Side chains at the interface of a RimM minibinder

Our target is RimM from Porphyromonas, a factor that helps the small ribosomal subunit mature.

Target sequence: MVNHIDNSQLVPYGNIRKTHGHKGNFVVTLENEALLELEPDFIFIEIDGIPVPFRVQEMSGTRDHLITAVSRVSSGEEAERLRGAKVYVLKSLYDEQVDLDNMEELSLYHLIGYSVIHSSGDQIGALSAIDESTANILLILETKEGEEIYVPFVEDWIIGLDHQKRLIELDCPLEILVLNEK

The starting minibinder, 91 residues long: MSEYLRYIIEEVRRVLEELRRRAKKKDSQQLAKMSVAFFDQILRKSKSEEEAEELLENFLEFLIDYISRNFSDLMDVEELRRRLEEVRRRR

Predicted structure:
Amino acid sequence: MVNHIDNSQLVPYGNIRKTHGHKGNFVVTLENEALLELEPDFIFIEIDGIPVPFRVQEMSGTRDHLITAVSRVSSGEEAERLRGAKVYVLKSLYDEQVDLDNMEELSLYHLIGYSVIHSSGDQIGALSAIDESTANILLILETKEGEEIYVPFVEDWIIGLDHQKRLIELDCPLEILVLNEK
Amino acid sequence: MSEYLRYIIEEVRRVLEELRRRAKKKDSQQLAKMSVAFFDQILRKSKSEEEAEELLENFLEFLIDYISRNFSDLMDVEELRRRLEEVRRRR
Repeated sequence: MVNHIDNSQLVPYGNIRKTHGHKGNFVVTLENEALLELEPDFIFIEIDGIPVPFRVQEMSGTRDHLITAVSRVSSGEEAERLRGAKVYVLKSLYDEQVDLDNMEELSLYHLIGYSVIHSSGDQIGALSAIDESTANILLILETKEGEEIYVPFVEDWIIGLDHQKRLIELDCPLEILVLNEK
Repeated sequence: MSEYLRYIIEEVRRVLEELRRRAKKKDSQQLAKMSVAFFDQILRKSKSEEEAEELLENFLEFLIDYISRNFSDLMDVEELRRRLEEVRRRR
């Protein structure tokens, strides 16, 4: 028996924010800037708990104002019923077109909210912010106790990224973690 | 049940059965499992025959396009497109 296909084959893309015009177009706000580079032939719009595929006819704009037209949505009334809906794309498309393992092309802001584990196995916390105020980018990690740990961004120290589990494996020198403790 | 709804359900079922039979590798087996689950969700959760018809047409279009792009050596893409055109003609 085939059980429920879960959303593990889909990646969050954005949400429908509002209608656009009278022909069924709508505005999507993307989850992050990197997703703007995708050119999906289909998006999945959650309707009554079902991630329903719609063929993309037109897609243009910015992360916060992505004007979108899809098949079978052709009136403002139809588009209005989709307001607030979650939008997904196929994970395989994301993996083929966005190199999440290429740190030069990956926006660090995409990783905010990820859990962080040290290569030793210790759970450090979660990535809460990125500090780009100087030439040396800092990762700001927050422990479960609420303390902030500042770790320099060194590409070689990020030894694993699991985007489905939202997990970063960090191989930084342990003295950096100890020096931040109080 | 409408005649069209019964027709499109059977057509989707035939495509899915052929996909399951031919899916021998991990990626094609994942596609088959995903596709059967979407089909099942549409049948269980649709609120009307009209909604089910629309969702099944969208699903079939998606499935054929996805197979054509990513698994064209697995199934006869031209035959699948002909099946989709016939479904649309019967609407």

The site on RimM is mostly strands, which present hydrophobic residues including Phe42, Phe44, Ile47, Ile50, Pro51, Val52, Pro53 and Leu90. Its loops add the charged Asp41, Asp48 and Arg72. The binder meets this surface with its second and third helices.

Every structure and binding outcome here is computed rather than measured. Each mutant is made from, and compared with, the best design so far, which we call the parent.

Suppose Ala37→Leu + Lys45→Arg + Asp65→Leu + Arg91→Lys were present. Would the design become a poorer binder?

Prediction: Yes, a much poorer one. In the parent, Ala37, Lys45 and Asp65 touch target Ile5, Ile50 and Phe42, respectively. The mutant cannot be placed reliably, so contacts do not tell us which mutation hurts.

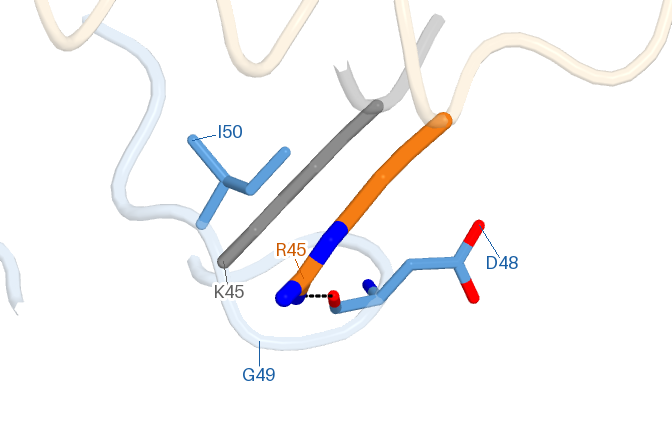
Lys45→Arg, with the old side chain gray, the new one orange, and target Asp48, Gly49 and Ile50 blue. Dashes in these pictures mark polar contacts in a single prediction; the text goes by what most predictions agree on, which may be fewer bonds.

Can you tell me how binding shifts, if at all, with Leu31→Ile?

Prediction: It shifts upward, and this mutant becomes the parent. Leu31, in helix 2, has no steady partner, while isoleucine grazes target Gln9 and Leu90. Binder Gln30 gains a hydrogen bond to target Gln9 and binder Met34 reaches target Leu10, though some packing is lost elsewhere. Branching nearer the backbone may help by settling the neighbours.

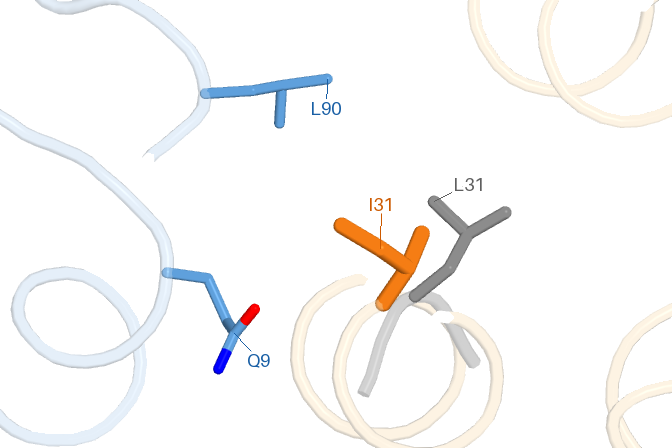
Leu31→Ile near target Gln9 and Leu90, with the old binder laid onto the new pose.

Relative to the parent, is Gln41→Ser + Leu55→Phe a tighter or a looser binder?

Prediction: Much tighter, and we carry both forward. In helix 3, Leu55 reaches only target Val52, whereas phenylalanine spans Ile47, Ile50 and Val52. The short Ser41 draws back from target Ile50. Fuller cover of the hydrophobic patch is the likelier cause, although the mutations are not separated.

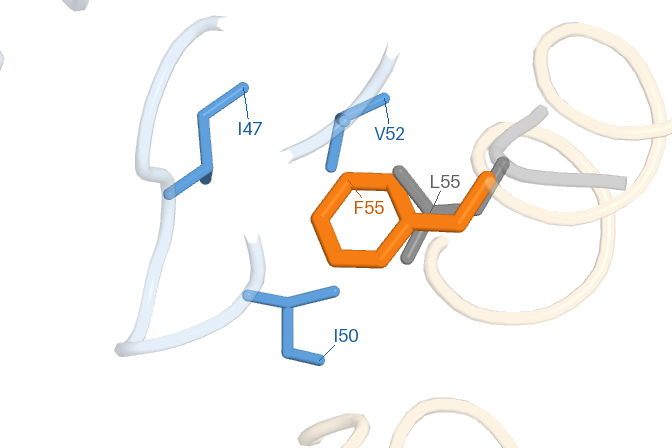
Leu55→Phe with target Ile47, Ile50 and Val52.

Say we put Glu49→Asp + Phe55→Val + Asn58→Glu + Phe62→Lys into the binder. Gain, loss, or no real change in binding?

Prediction: A large loss, with no dependable pose. The parent's Phe62 nestles among target Phe42, Phe44, Pro53 and Leu90, and its Asn58 hydrogen-bonds to target Arg72 and the Pro53 backbone. Charging both positions while shrinking residue 55 plausibly undermines helix 3's hold.

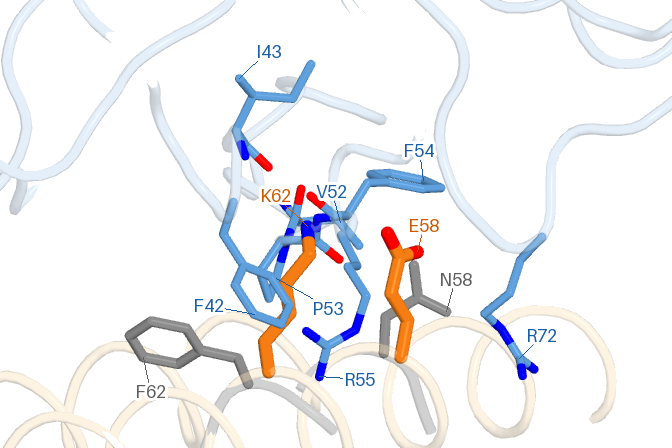
Phe62→Lys + Asn58→Glu laid onto the parent's pose, near target Phe42, Pro53 and Arg72.

Suppose the binder carried Gln30→Ser + Ile31→His + Ser46→Trp + Asn58→Trp. Would it bind more poorly?

Prediction: Yes, far more poorly, and in a different pose. Binder residues 30 and 31 lose target Gln9, and Trp46 brushes target Arg72. Trp58 lies against target Ile5, without the hydrogen bonds asparagine makes. The bulky rings may not fit the original arrangement.

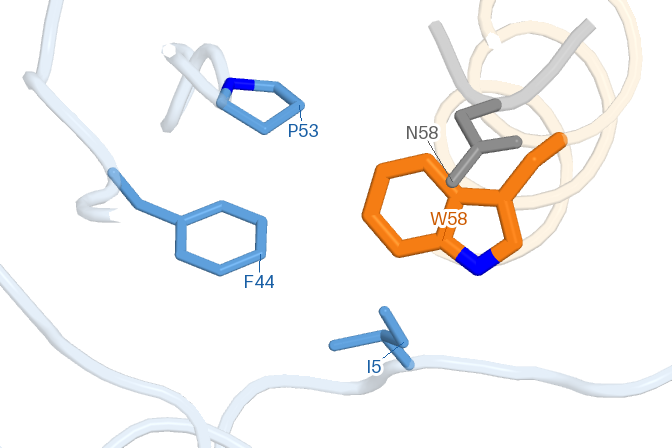
Asn58→Trp with target Ile5, Phe44 and Pro53, the old binder laid onto the new pose.

How does binding shift, if at all, with Gln30→His + Ser41→Tyr + Phe55→Glu + Phe62→Met?

Prediction: Sharply downward. No trustworthy pose emerges, but two rings that cover hydrophobic target surface are gone, one replaced by a charge, which could account for the drop.

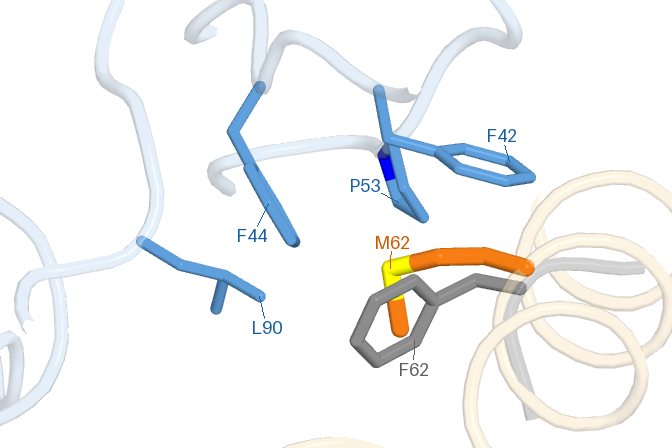
Phe62→Met laid onto the parent's pose, with target Phe42, Phe44, Pro53 and Leu90.

Is Phe55→Met tighter or looser than the parent?

Prediction: Neither; affinity is about the same, and Phe55 stays. Methionine keeps target Ile47 and Val52 but misses Ile50. Binder Asn58 loses its bond to the target backbone, while new packing appears elsewhere. A long, flexible hydrophobic side chain seems able to stand in for the ring.

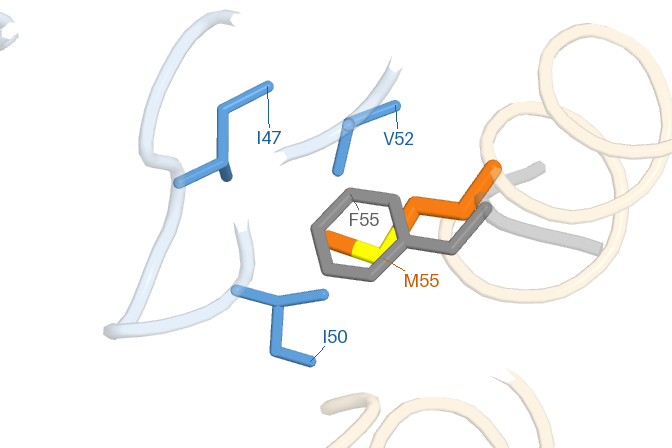
Phe55→Met with target Ile47, Ile50 and Val52.

Say we introduce Asp27→Leu + Phe38→Ile + Ser41→Gln + Phe59→Ile. Gain, loss, or no real change?

Prediction: A gain, and all four pass into the parent. Leu27 meets target Ser92, where aspartate has no steady contact. Ile38 keeps target Pro51 and adds Phe44, while the restored Gln41 and the new Ile59 firm up glancing contacts with target Ile50 and Pro53, respectively. Binder Met34 also gains target Phe44 and Leu90. The fit looks closer, but no single mutation can take the credit.

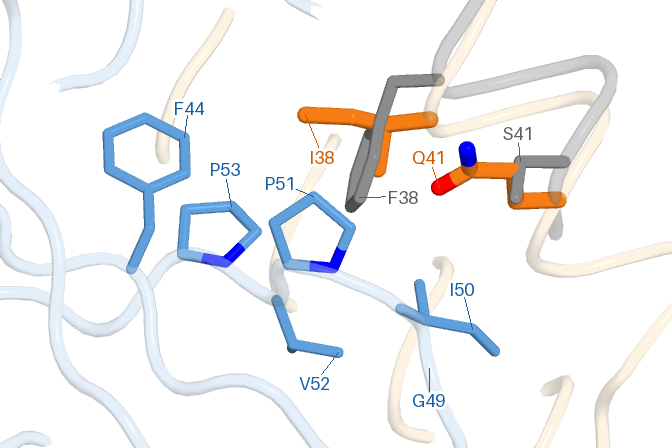
Phe38→Ile + Ser41→Gln with target Phe44, Ile50, Pro51 and Pro53.

Suppose Ile42→Leu + Lys47→Glu + Glu57→Asp + Glu61→His were present. Would binding suffer?

Prediction: Yes, greatly, and the pose becomes uncertain. The parent's Lys47, Glu57 and Glu61 form salt bridges with target Asp48, Arg72 and Arg55, respectively. Reversing the first charge, shortening the second side chain and removing the third charge probably spoils these pairings.

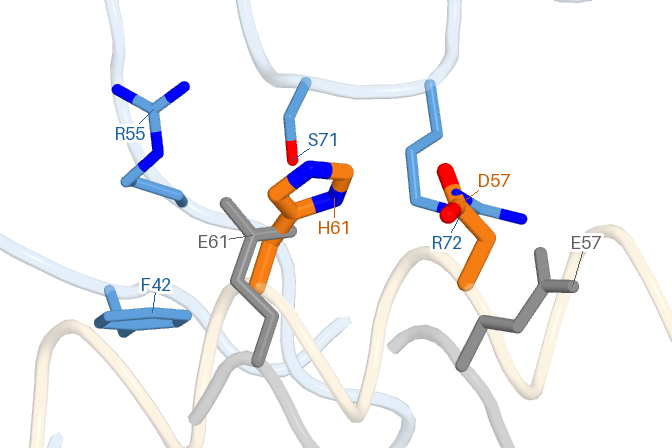
Glu61→His + Glu57→Asp laid onto the parent's pose, near target Phe42, Arg55 and Arg72.

Can you say which way binding moves, if it does, with Phe55→Asp?

Prediction: Far downward. Aspartate retains target Val52 but loses Ile47 and Ile50, and binder Met34, Lys47 and Asn58 also give up contacts. This mutation acts alone, and the likely trouble is a short, charged group facing a hydrophobic patch that cannot replace the water it sheds.

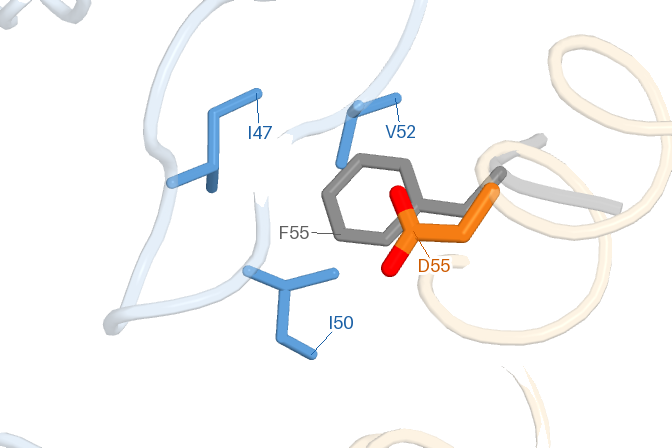
Phe55→Asp with target Ile47, Ile50 and Val52.

Compared with the parent, does Gln41→Met + Lys47→Tyr bind more tightly or more loosely?

Prediction: Much more loosely. Met41 keeps target Ile50 and adds Asn3, His4 and Ile5. Tyr47, in a loop, replaces the salt bridge to target Asp48 with a hydrogen bond, though binder Lys45 takes over the bridge. Binder Met34 loses target Leu90, and binder Ile38 loses target Phe44. These mixed changes do not clearly explain so large a drop.

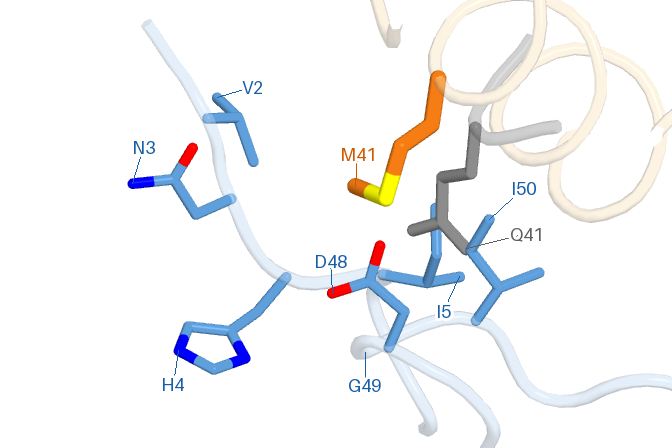
Gln41→Met with target Asn3, His4, Ile5 and Ile50.

Say we make Phe55→Tyr. Gain, loss, or no real change?

Prediction: No real change, so the parent stands. Tyrosine covers the same target Ile47, Ile50 and Val52, suggesting that the ring does the work and the hydroxyl is tolerated.

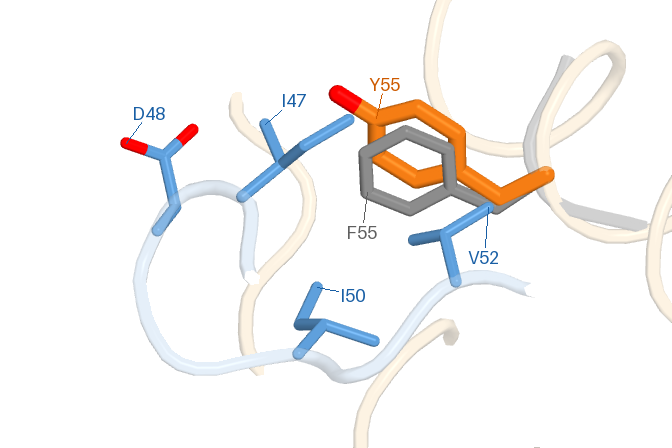
Phe55→Tyr with target Ile47, Asp48, Ile50 and Val52.

Suppose Arg69→Ser were present. Would we have a poorer binder?

Prediction: No, one about as good, and the parent is unchanged. Serine gives up the salt bridge from helix 3 to target Asp41. Such a pair may add little when water can satisfy both charges.

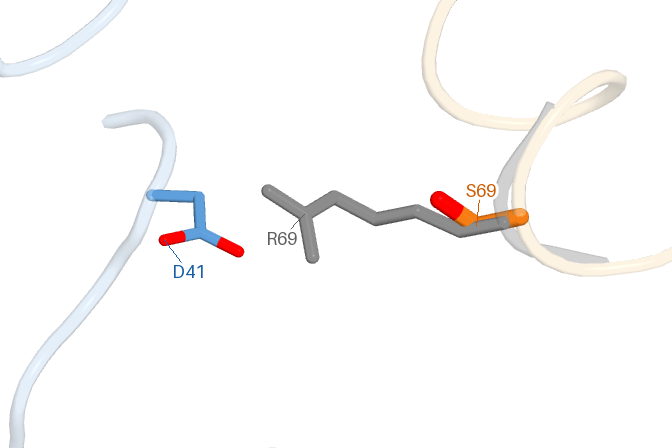
Arg69→Ser with target Asp41.

What shift in binding, if any, comes with Ile38→Tyr + Gln41→Glu + Phe55→Leu + Phe62→Arg?

Prediction: A steep fall, with no reliable placement. All four parent residues touch hydrophobic target strands. New charges at binder positions 41 and 62 may suit that surface poorly, though the size changes at 38 and 55 could also matter.

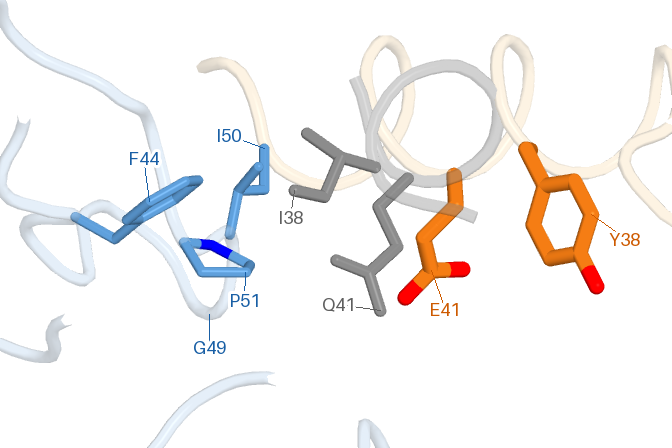
Ile38→Tyr + Gln41→Glu laid onto the parent's pose, near target Phe44, Ile50 and Pro51.

Relative to the parent, is Gln41→Ser + Phe62→Lys tighter or looser?

Prediction: Far looser, and the pose is unresolved. An earlier parent accommodates Ser41, so suspicion falls on Lys62, which puts a charge in place of the ring lying among target Phe42, Phe44, Pro53 and Leu90.

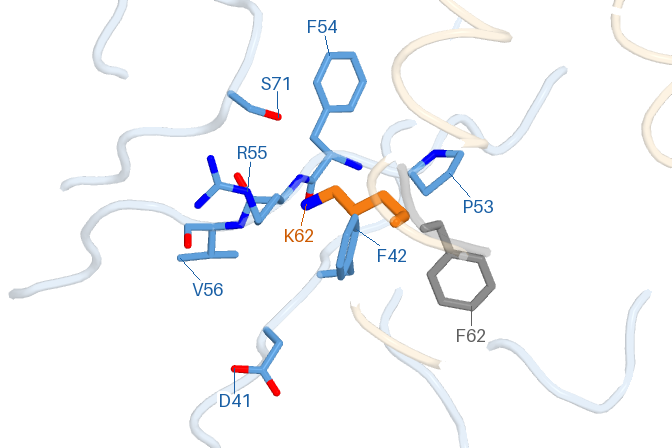
Phe62→Lys laid onto the parent's pose, near target Phe42, Pro53 and Arg55.

Say we build in Gln41→Met + Glu54→Met + Asn58→Asp + Ile59→Tyr. Gain, loss, or no real change?

Prediction: A large loss. Met41 spreads over target Ile47, Ile50 and Val52, Met54 reaches target Arg72, and Tyr59 keeps target Pro53. Asp58 forms a salt bridge with target Arg72 but lacks asparagine's bond to the Pro53 backbone. The pose shifts, and binder Met34 leaves target Leu10 and Leu90. The new contacts apparently fail to repay those displaced.

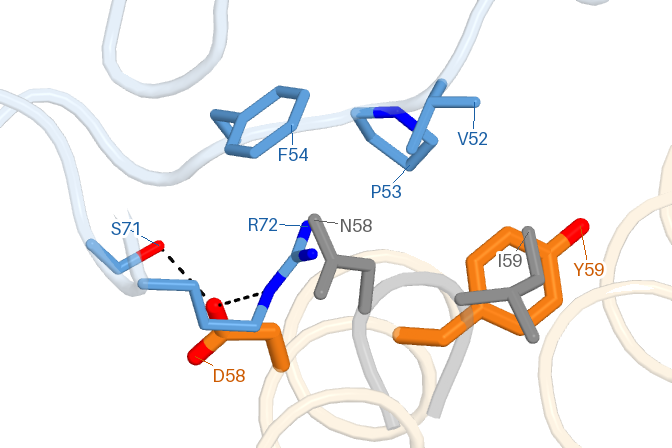
Asn58→Asp + Ile59→Tyr with target Val52, Pro53, Ser71 and Arg72.

Suppose the binder had Arg69→Gln + Arg91→His. Would it bind less well?

Prediction: No, about as well, and we keep the parent. Gln69 only skims target Asp41, while His91 removes a positive charge near target Arg72. The effects could cancel, but the Ser69 result suggests both are small.

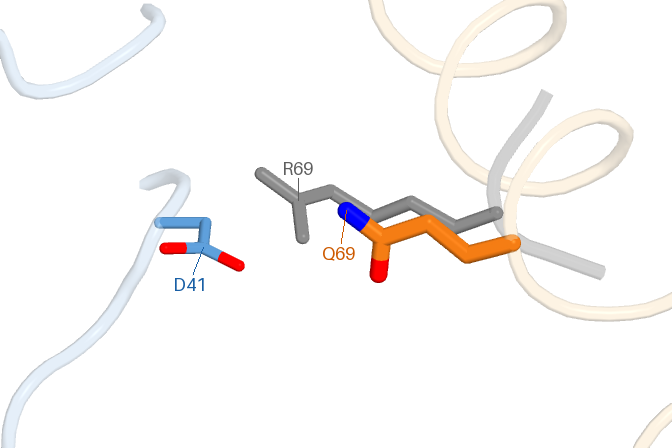
Arg69→Gln with target Asp41.

The best design overall carries Asp27→Leu + Leu31→Ile + Phe38→Ile + Leu55→Phe + Phe59→Ile. It is predicted to bind far better than the start, with a confidently modelled interface.

Its sequence: MSEYLRYIIEEVRRVLEELRRRAKKKLSQQIAKMSVAIFDQILRKSKSEEEAEEFLENILEFLIDYISRNFSDLMDVEELRRRLEEVRRRR

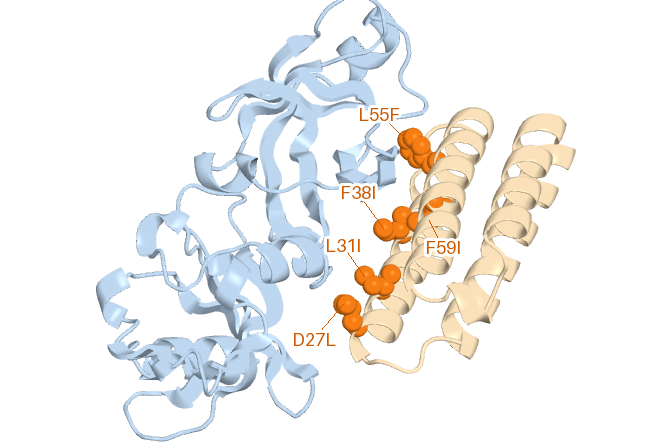
The whole final complex, with the target pale blue, the binder pale orange, and side chains that differ from the start as orange spheres.

So what does RimM want from a binder? The predictions favor hydrophobic cover of its strands. At binder position 55, phenylalanine, tyrosine and methionine serve about equally. At 62 they favor keeping phenylalanine, although its replacements all come with other mutations. Isoleucine is preferred to leucine at 31, and Leu27, Ile38, Gln41 and Ile59 are favored as a group, with Met34 reaching target Leu10, Phe44 and Leu90.

Among the binder's polar residues, the predictions support keeping the hydrogen bonds of Asn58 and the salt bridges of Lys47, Glu57 and Glu61, again on evidence from combined mutations, while Arg69 appears dispensable. They argue against charge at 55 or 62, and against gaining new contacts at the cost of the central hydrophobic fit.